# A minibinder for the loop of chymotrypsin inhibitor-2

The target is chymotrypsin inhibitor-2, from Pooideae grasses: MSSVKKKPEGGNTDAAHHHSQKTEWPELVGKSVEEARKVILQDKPEARIIVLPLGTIVTMEYRIDRVRLFVDRLNTIAQVPRVG

The starting binder has 93 residues: GYEVSDRQAKAMVRLIEKLYEEMKRQGIDNVIVMFDPNSAFVSKEGVKEMRKILKAGPRNFRKYASYYDQEILLKLLEAAVERDRSLEISFNQ

Predicted starting complex, target first:
């Protein structure tokens, strides 16, 4: 089988679509923004990623395509990223 | 936090743009204000200065935002100043 897509997996696209129900990334706490961006976009290709200092006052609206990343002074993910 | 509609958030981002223009005209340069298509971010230094400017002259901003929308933004700025934090306002298109 010359096609690597026999089991279409790699499945990054399938995993991303299947994981479109994923709404939080606790595994990213302590990671860099660059790593977090990569993982989130693999899981949710439509994500609009917003990087903010931890503690930023935010509006309360829910946005299904948004993932806010709250970072500490070292620019490290300090709070579980979540959709919304 | 505050519930804001997309219309209100867009009005507040426009108001932030005009407040930032006024900050620059006054020579205030110790702040960070950043805009994306669907959001505005204001550093904790920026929220303090924006609050001062808006409170000092709300009439100067009436053509960009109603007094009602100004009051909503002012409440958010005051919350951020009280907590010594930055502010992010965001909306969907």

The site is the target's loop from Leu54 to Arg63, together with strands carrying Arg48, Ile50, Leu52, Pro53, Arg66 and Arg68. The binder lays its third strand along this loop, with Ser86 and Glu88 making backbone hydrogen bonds to target Ile57. All structures and binding outcomes here come from a model; none is measured.

Each variant carries swaps in the binder and is compared with the parent, the best design so far.

## The binder's third strand and its flanks

The first variant has tyrosine in place of Phe41 and isoleucine in place of Ala80. Put simply, it is predicted to stick to the target far less tightly. In the parent, Phe41 rests on target Leu52 and Pro53, while Ala80 grazes target Ile57. An added hydroxyl or extra bulk may fit poorly here, but the variant has no reliable pose to check.

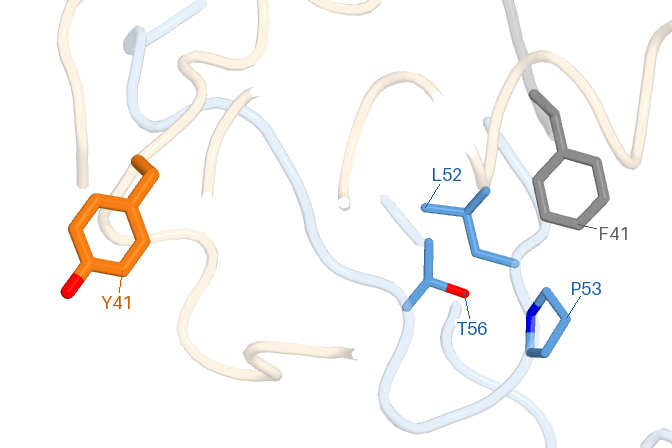
Tyrosine in place of Phe41, overlaid on the parent's pose near target Leu52 and Pro53, with the old side chain gray, the new orange and target residues blue. Dashes in these pictures mark polar contacts in a single prediction; a bond that most other predictions lack is treated as absent in the text.

Next come glycine in place of Asn38, tyrosine in place of Phe41, glutamate in place of Arg85 and arginine in place of Glu88. Predicted engagement of the target wanes sharply, and the pose is uncertain. The parent's Glu88 forms a salt bridge with target Arg68, so reversing its charge plausibly brings repulsion, though the other swaps may contribute.

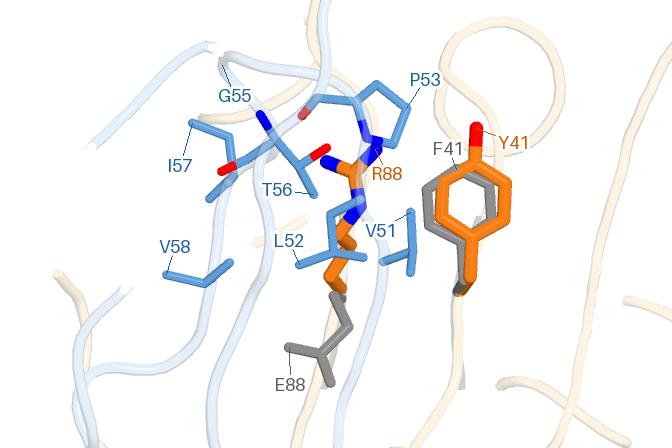
Arg88 and Tyr41, overlaid on the parent's pose near target Leu52, Pro53 and Ile57.

Another variant puts valine in place of Glu88 and isoleucine in place of Phe91. Per the model, this probably impairs recognition severely. Valine cannot bridge to target Arg68 and may be too short to compensate with nonpolar contact. Phe91 only skims the target in the parent, and no dependable pose emerges to settle the cause.

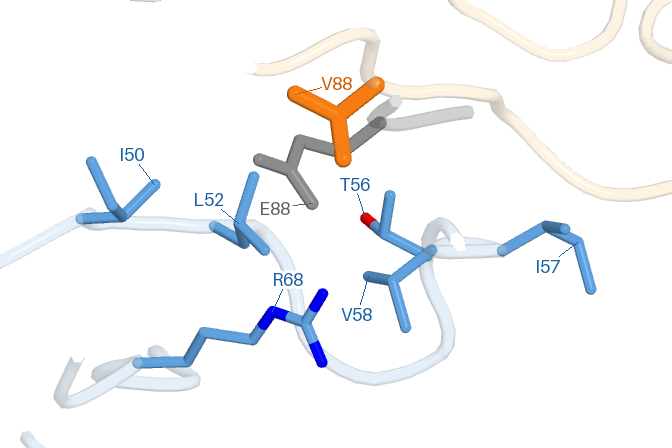
Valine in place of Glu88, near target Ile50, Leu52 and Arg68.

With valine in place of Ala80 and tyrosine in place of Asn92, the binder is expected to stick far less tightly. The original residues lightly touch target Ile57 and Arg63, respectively. Both replacements are larger, so crowding is possible, although the model cannot place this variant reliably.

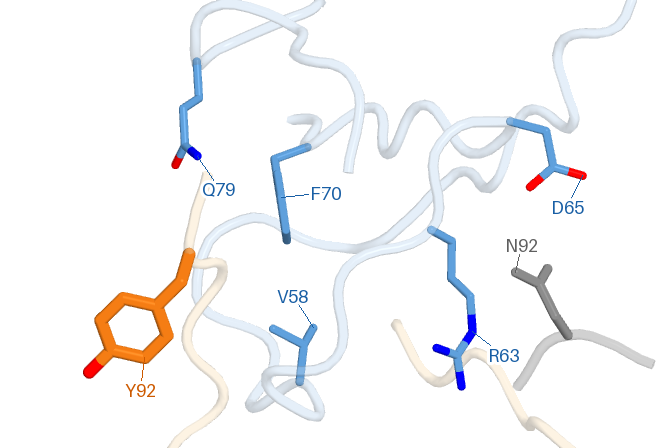
Tyrosine in place of Asn92, overlaid on the parent's pose near target Arg63 and Asp65.

Now take phenylalanine in place of Leu76, histidine in place of Arg85, methionine in place of Leu87 and leucine in place of Phe91. Modelled engagement wanes. The parent's Arg85 lies against target Gly55 and its Leu87 against target Ile57. Reshaping them may loosen that fit, but the new contacts are uncertain.

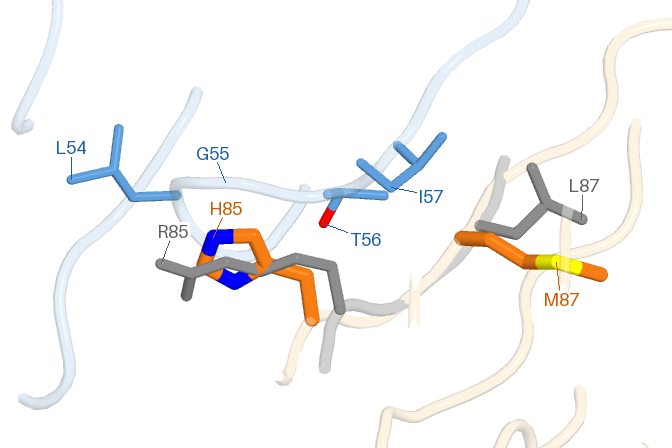
His85 and Met87 beside target Gly55 and Ile57.

Valine in place of Ala80 returns, with phenylalanine in place of Asn92. Per the model, recognition probably suffers greatly, again without a trustworthy pose. The similar results with tyrosine and phenylalanine suggest that the hydroxyl is not the problem. Either shared feature, Val80 or a ring at 92, could be.

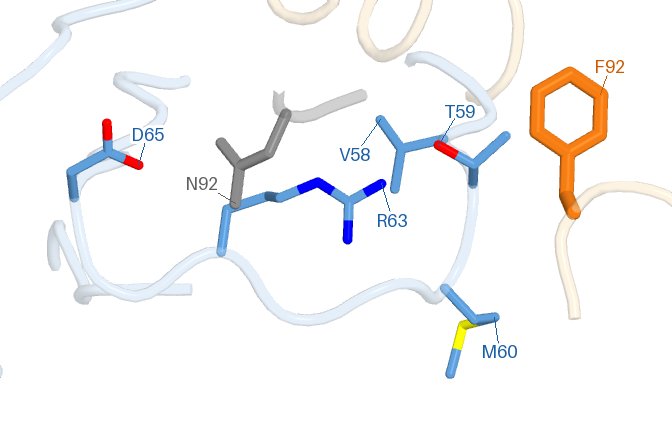
Phenylalanine in place of Asn92, overlaid on the parent's pose near target Met60 and Arg63.

## Around Gly55 and the target's arginines

The next variant has lysine in place of Arg85 and serine in place of Asn92. Put simply, it is predicted to stick more tightly. Lys85 keeps the positive charge and the contact with target Gly55. Ser92 settles against target Arg63, which asparagine only brushed, perhaps because a smaller residue can approach more closely. This variant becomes the parent.

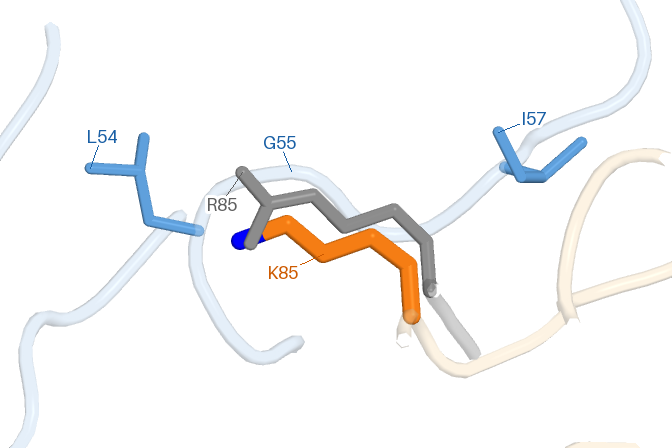
Lysine in place of Arg85, beside target Leu54, Gly55 and Ile57.

Consider tyrosine in place of Glu3, lysine in place of Glu17, aspartate in place of Ser90 and proline in place of Ser92. Computed engagement intensifies. Ser90 hydrogen-bonded to target Thr59, Glu61 and Arg66; Asp90 instead forms salt bridges with target Arg48, Arg63 and Arg66, despite the like charge of target Glu61 nearby. Tyr3 leans more fully on target Met60, Pro92 only grazes target Arg63, and Lys17 has no steady contact.

The binder also gives up backbone bonds to target Val58 and Thr59, and Ile89 leaves target Thr59. A carboxylate among arginines may repay those losses, though its effect is not isolated. All four swaps carry forward.

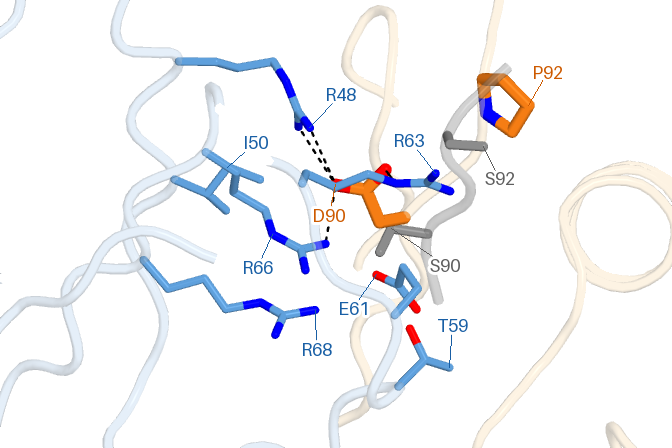
Asp90 and Pro92 near target Arg48, Glu61, Arg63 and Arg66.

Next are alanine in place of Lys75 and tyrosine in place of Glu88. Per the model, they probably enhance recognition. Position 88 loses its salt bridge to target Arg68, but keeps its backbone bond to target Ile57 and now covers target Ile50 as well as Leu52. A broad ring seems to suit this nonpolar patch. Position 75 makes no lasting contact either way, while Lys85 gains a hydrogen bond to the backbone of target Leu54. This is the new parent.

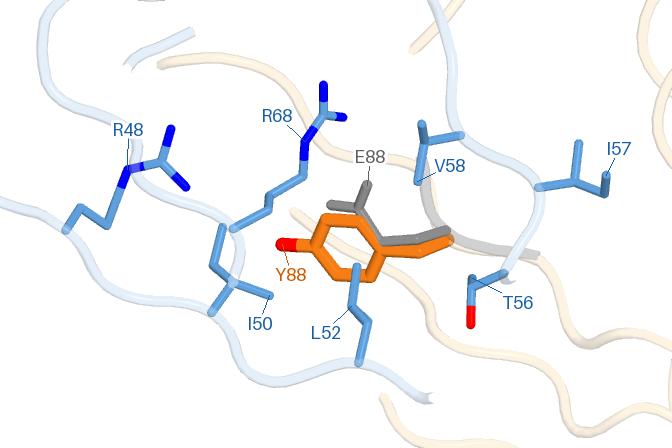
Tyrosine in place of Glu88, near target Ile50, Leu52 and Arg68.

Now come asparagine in place of Asp6, lysine in place of Arg14, arginine in place of Lys85 and aspartate in place of Pro92. The binder is predicted to stick less tightly. The parent's Asp6 pairs with target Arg63, and neutral asparagine forfeits that salt bridge. Arg85 lacks lysine's bond to target Leu54, and position 14 stays out of steady contact. Asp92 makes its own bridge to target Arg63, apparently not enough to compensate.

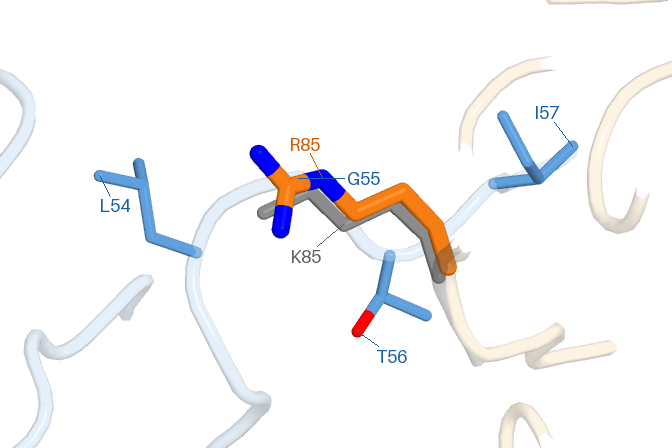
Arginine in place of Lys85, beside target Leu54 and Gly55.

## The rim of the interface

With asparagine in place of Ser66 and tyrosine in place of Phe91, predicted engagement persists essentially unchanged. Binder position 66 has no steady target contact, and either ring at 91 merely skims target Arg63, so the hydroxyl appears to add little. The parent stays.

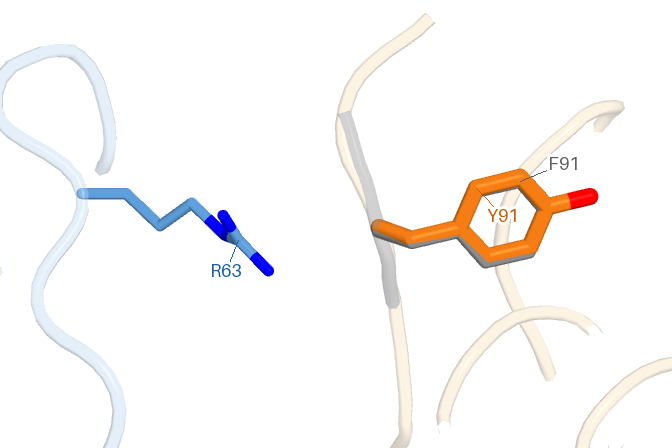
Tyrosine in place of Phe91, near target Arg63.

Next, put leucine in place of Val4 and leucine in place of Phe35. Per the model, recognition probably remains intact. Leu4 sits on target Thr59 as valine does, and position 35 has no lasting contact. The bond from Lys85 to target Leu54 disappears without evident cost. Neither swap is kept.

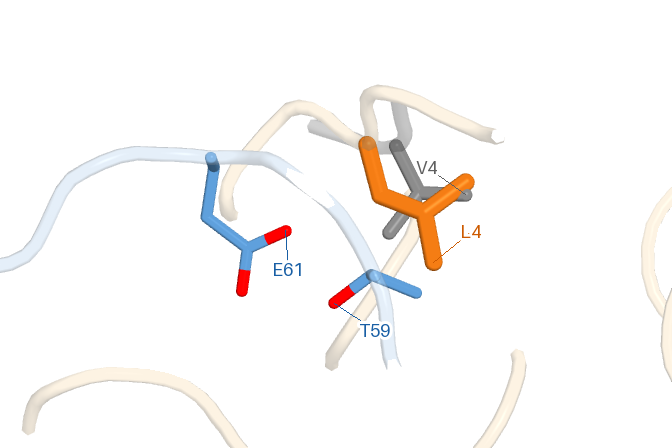
Leucine in place of Val4, near target Thr59 and Glu61.

Leucine in place of Val4 appears again, with aspartate in place of Glu45. Put simply, the binder is expected to stick about as before. Position 45 makes no steady contact, and Leu4 again meets target Thr59. The Lys85 bond is lost here too, suggesting that it is dispensable. The parent is retained.

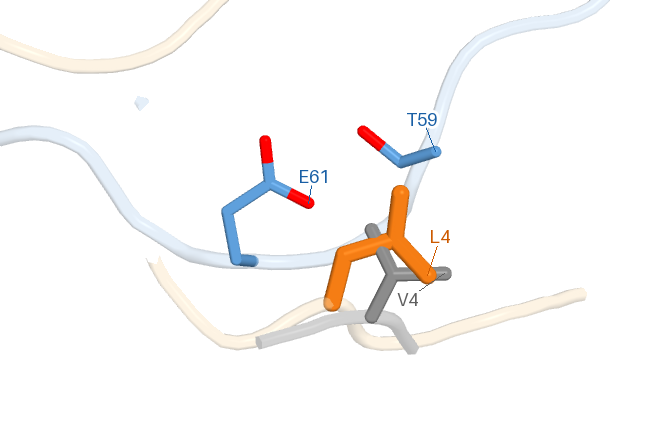
Leu4 in place of valine, beside target Thr59 and Glu61.

## The strand's side chains and the supporting helices

The following variant has proline in place of Tyr3, glycine in place of Ser66, serine in place of Asp90 and asparagine in place of Pro92. Modelled engagement falls steeply. Tyr3 lies on target Glu61 in this parent, whereas Pro3 meets target Met60. Asn92 makes only glancing contacts, and Gly66 no steady ones. Ser90 trades salt bridges for hydrogen bonds, and Asp6 loses its bridge to target Arg63. Although the strand regains contact with target Thr59, the lost charge pairing may matter more.

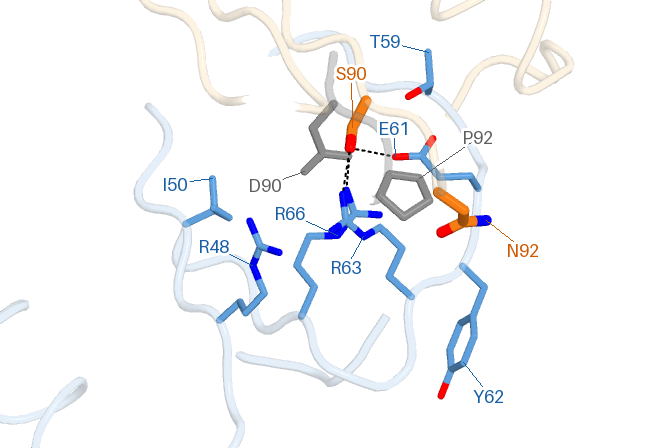
Ser90 and Asn92 near target Arg48, Glu61, Arg63 and Arg66.

Now take valine in place of Ala79, arginine in place of Tyr88, glutamate in place of Asp90 and isoleucine in place of Phe91. Per the model, these probably impair recognition greatly. Arg88 still covers target Ile50 and Leu52, but brings positive charge close to target Arg48, Arg66 and Arg68, a likely source of repulsion. Glu90 bridges to target Arg48 and Arg66, yet neither it nor Asp6 pairs with target Arg63, and the Lys85 bond goes. Val79 gains contact with target Ile57, while Ile91 remains peripheral.

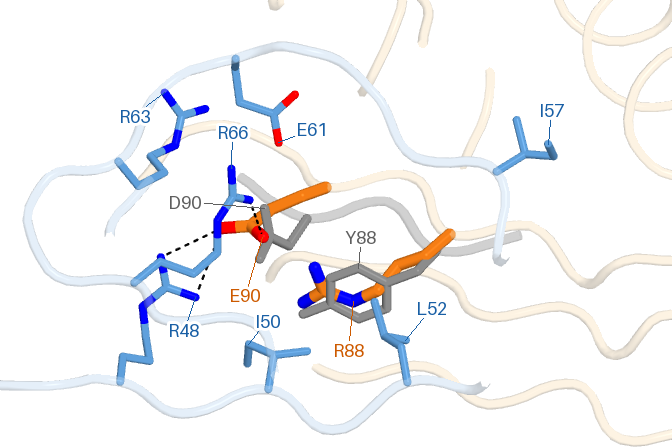
Arg88 and Glu90 near target Arg48, Ile50, Leu52 and Arg66.

With methionine in place of Ala80 and histidine in place of Ser86, the binder is predicted to stick far less tightly. In the parent, Ala80 nestles against target Ile57 and Ser86 hydrogen-bonds to target Thr56. Larger residues may crowd both, though no convincing pose is available to confirm it.

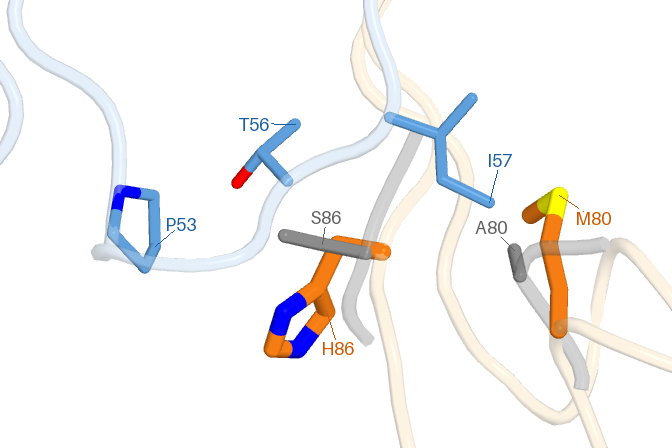
His86 and Met80 near target Thr56 and Ile57.

With valine in place of Leu15 and tyrosine in place of Phe61, computed engagement holds about steady. Neither binder position has lasting target contact before or after, which fits the result. The parent stands.

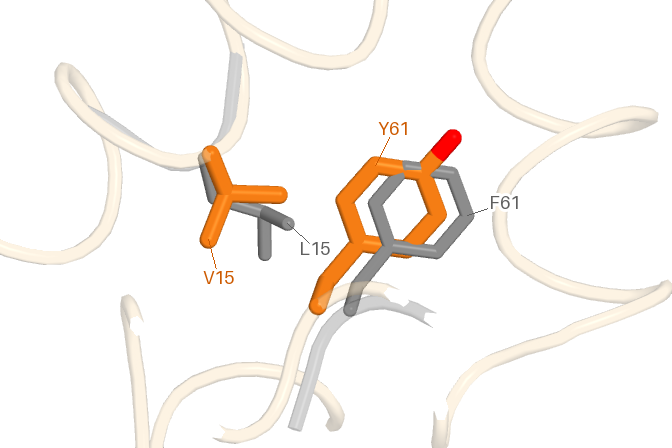
Valine in place of Leu15 and tyrosine in place of Phe61, with no target residue close enough to draw.

## What the target wants

The best design carries Tyr3, Lys17, Ala75, Lys85, Tyr88, Asp90 and Pro92. Its modelled interface is confident, and its predicted binding is far better than the starting binder's.

Its sequence is: GYYVSDRQAKAMVRLIKKLYEEMKRQGIDNVIVMFDPNSAFVSKEGVKEMRKILKAGPRNFRKYASYYDQEILLALLEAAVERDKSLYIDFPQ

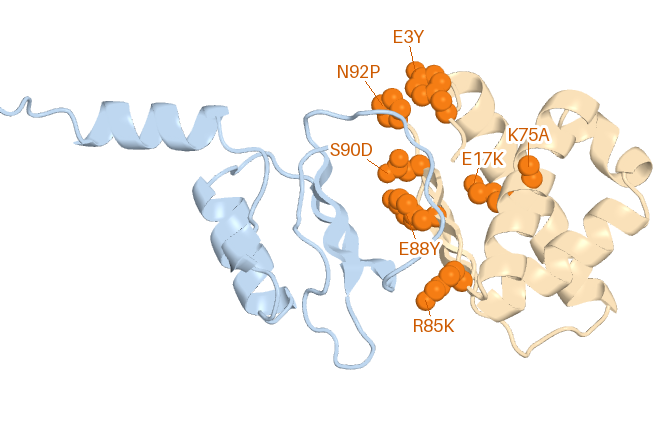
The final complex, with the target pale blue, the binder pale orange and side chains that differ from the start as orange spheres.

The predictions favor a binder that pairs its backbone with the target's loop, through Ser86 and Tyr88 at target Ile57 and Tyr2 at target Met60. They favor an aromatic ring at binder position 88 over target Ile50 and Leu52, and aspartates at 90 and 6 facing the target's arginines. The supporting binder residues are Phe41 on target Leu52 and Pro53, Leu87 and small Ala80 on target Ile57, lysine at 85, valine or leucine at 4, and compact serine or proline at 92.

The predictions argue against arginine or valine at 88, removing the negative charges near target Arg63, and extra bulk at 80, 86 or 92. Every variant enlarging Ala80 fares far worse. Because the swaps come in groups, however, each single-position preference remains an inference.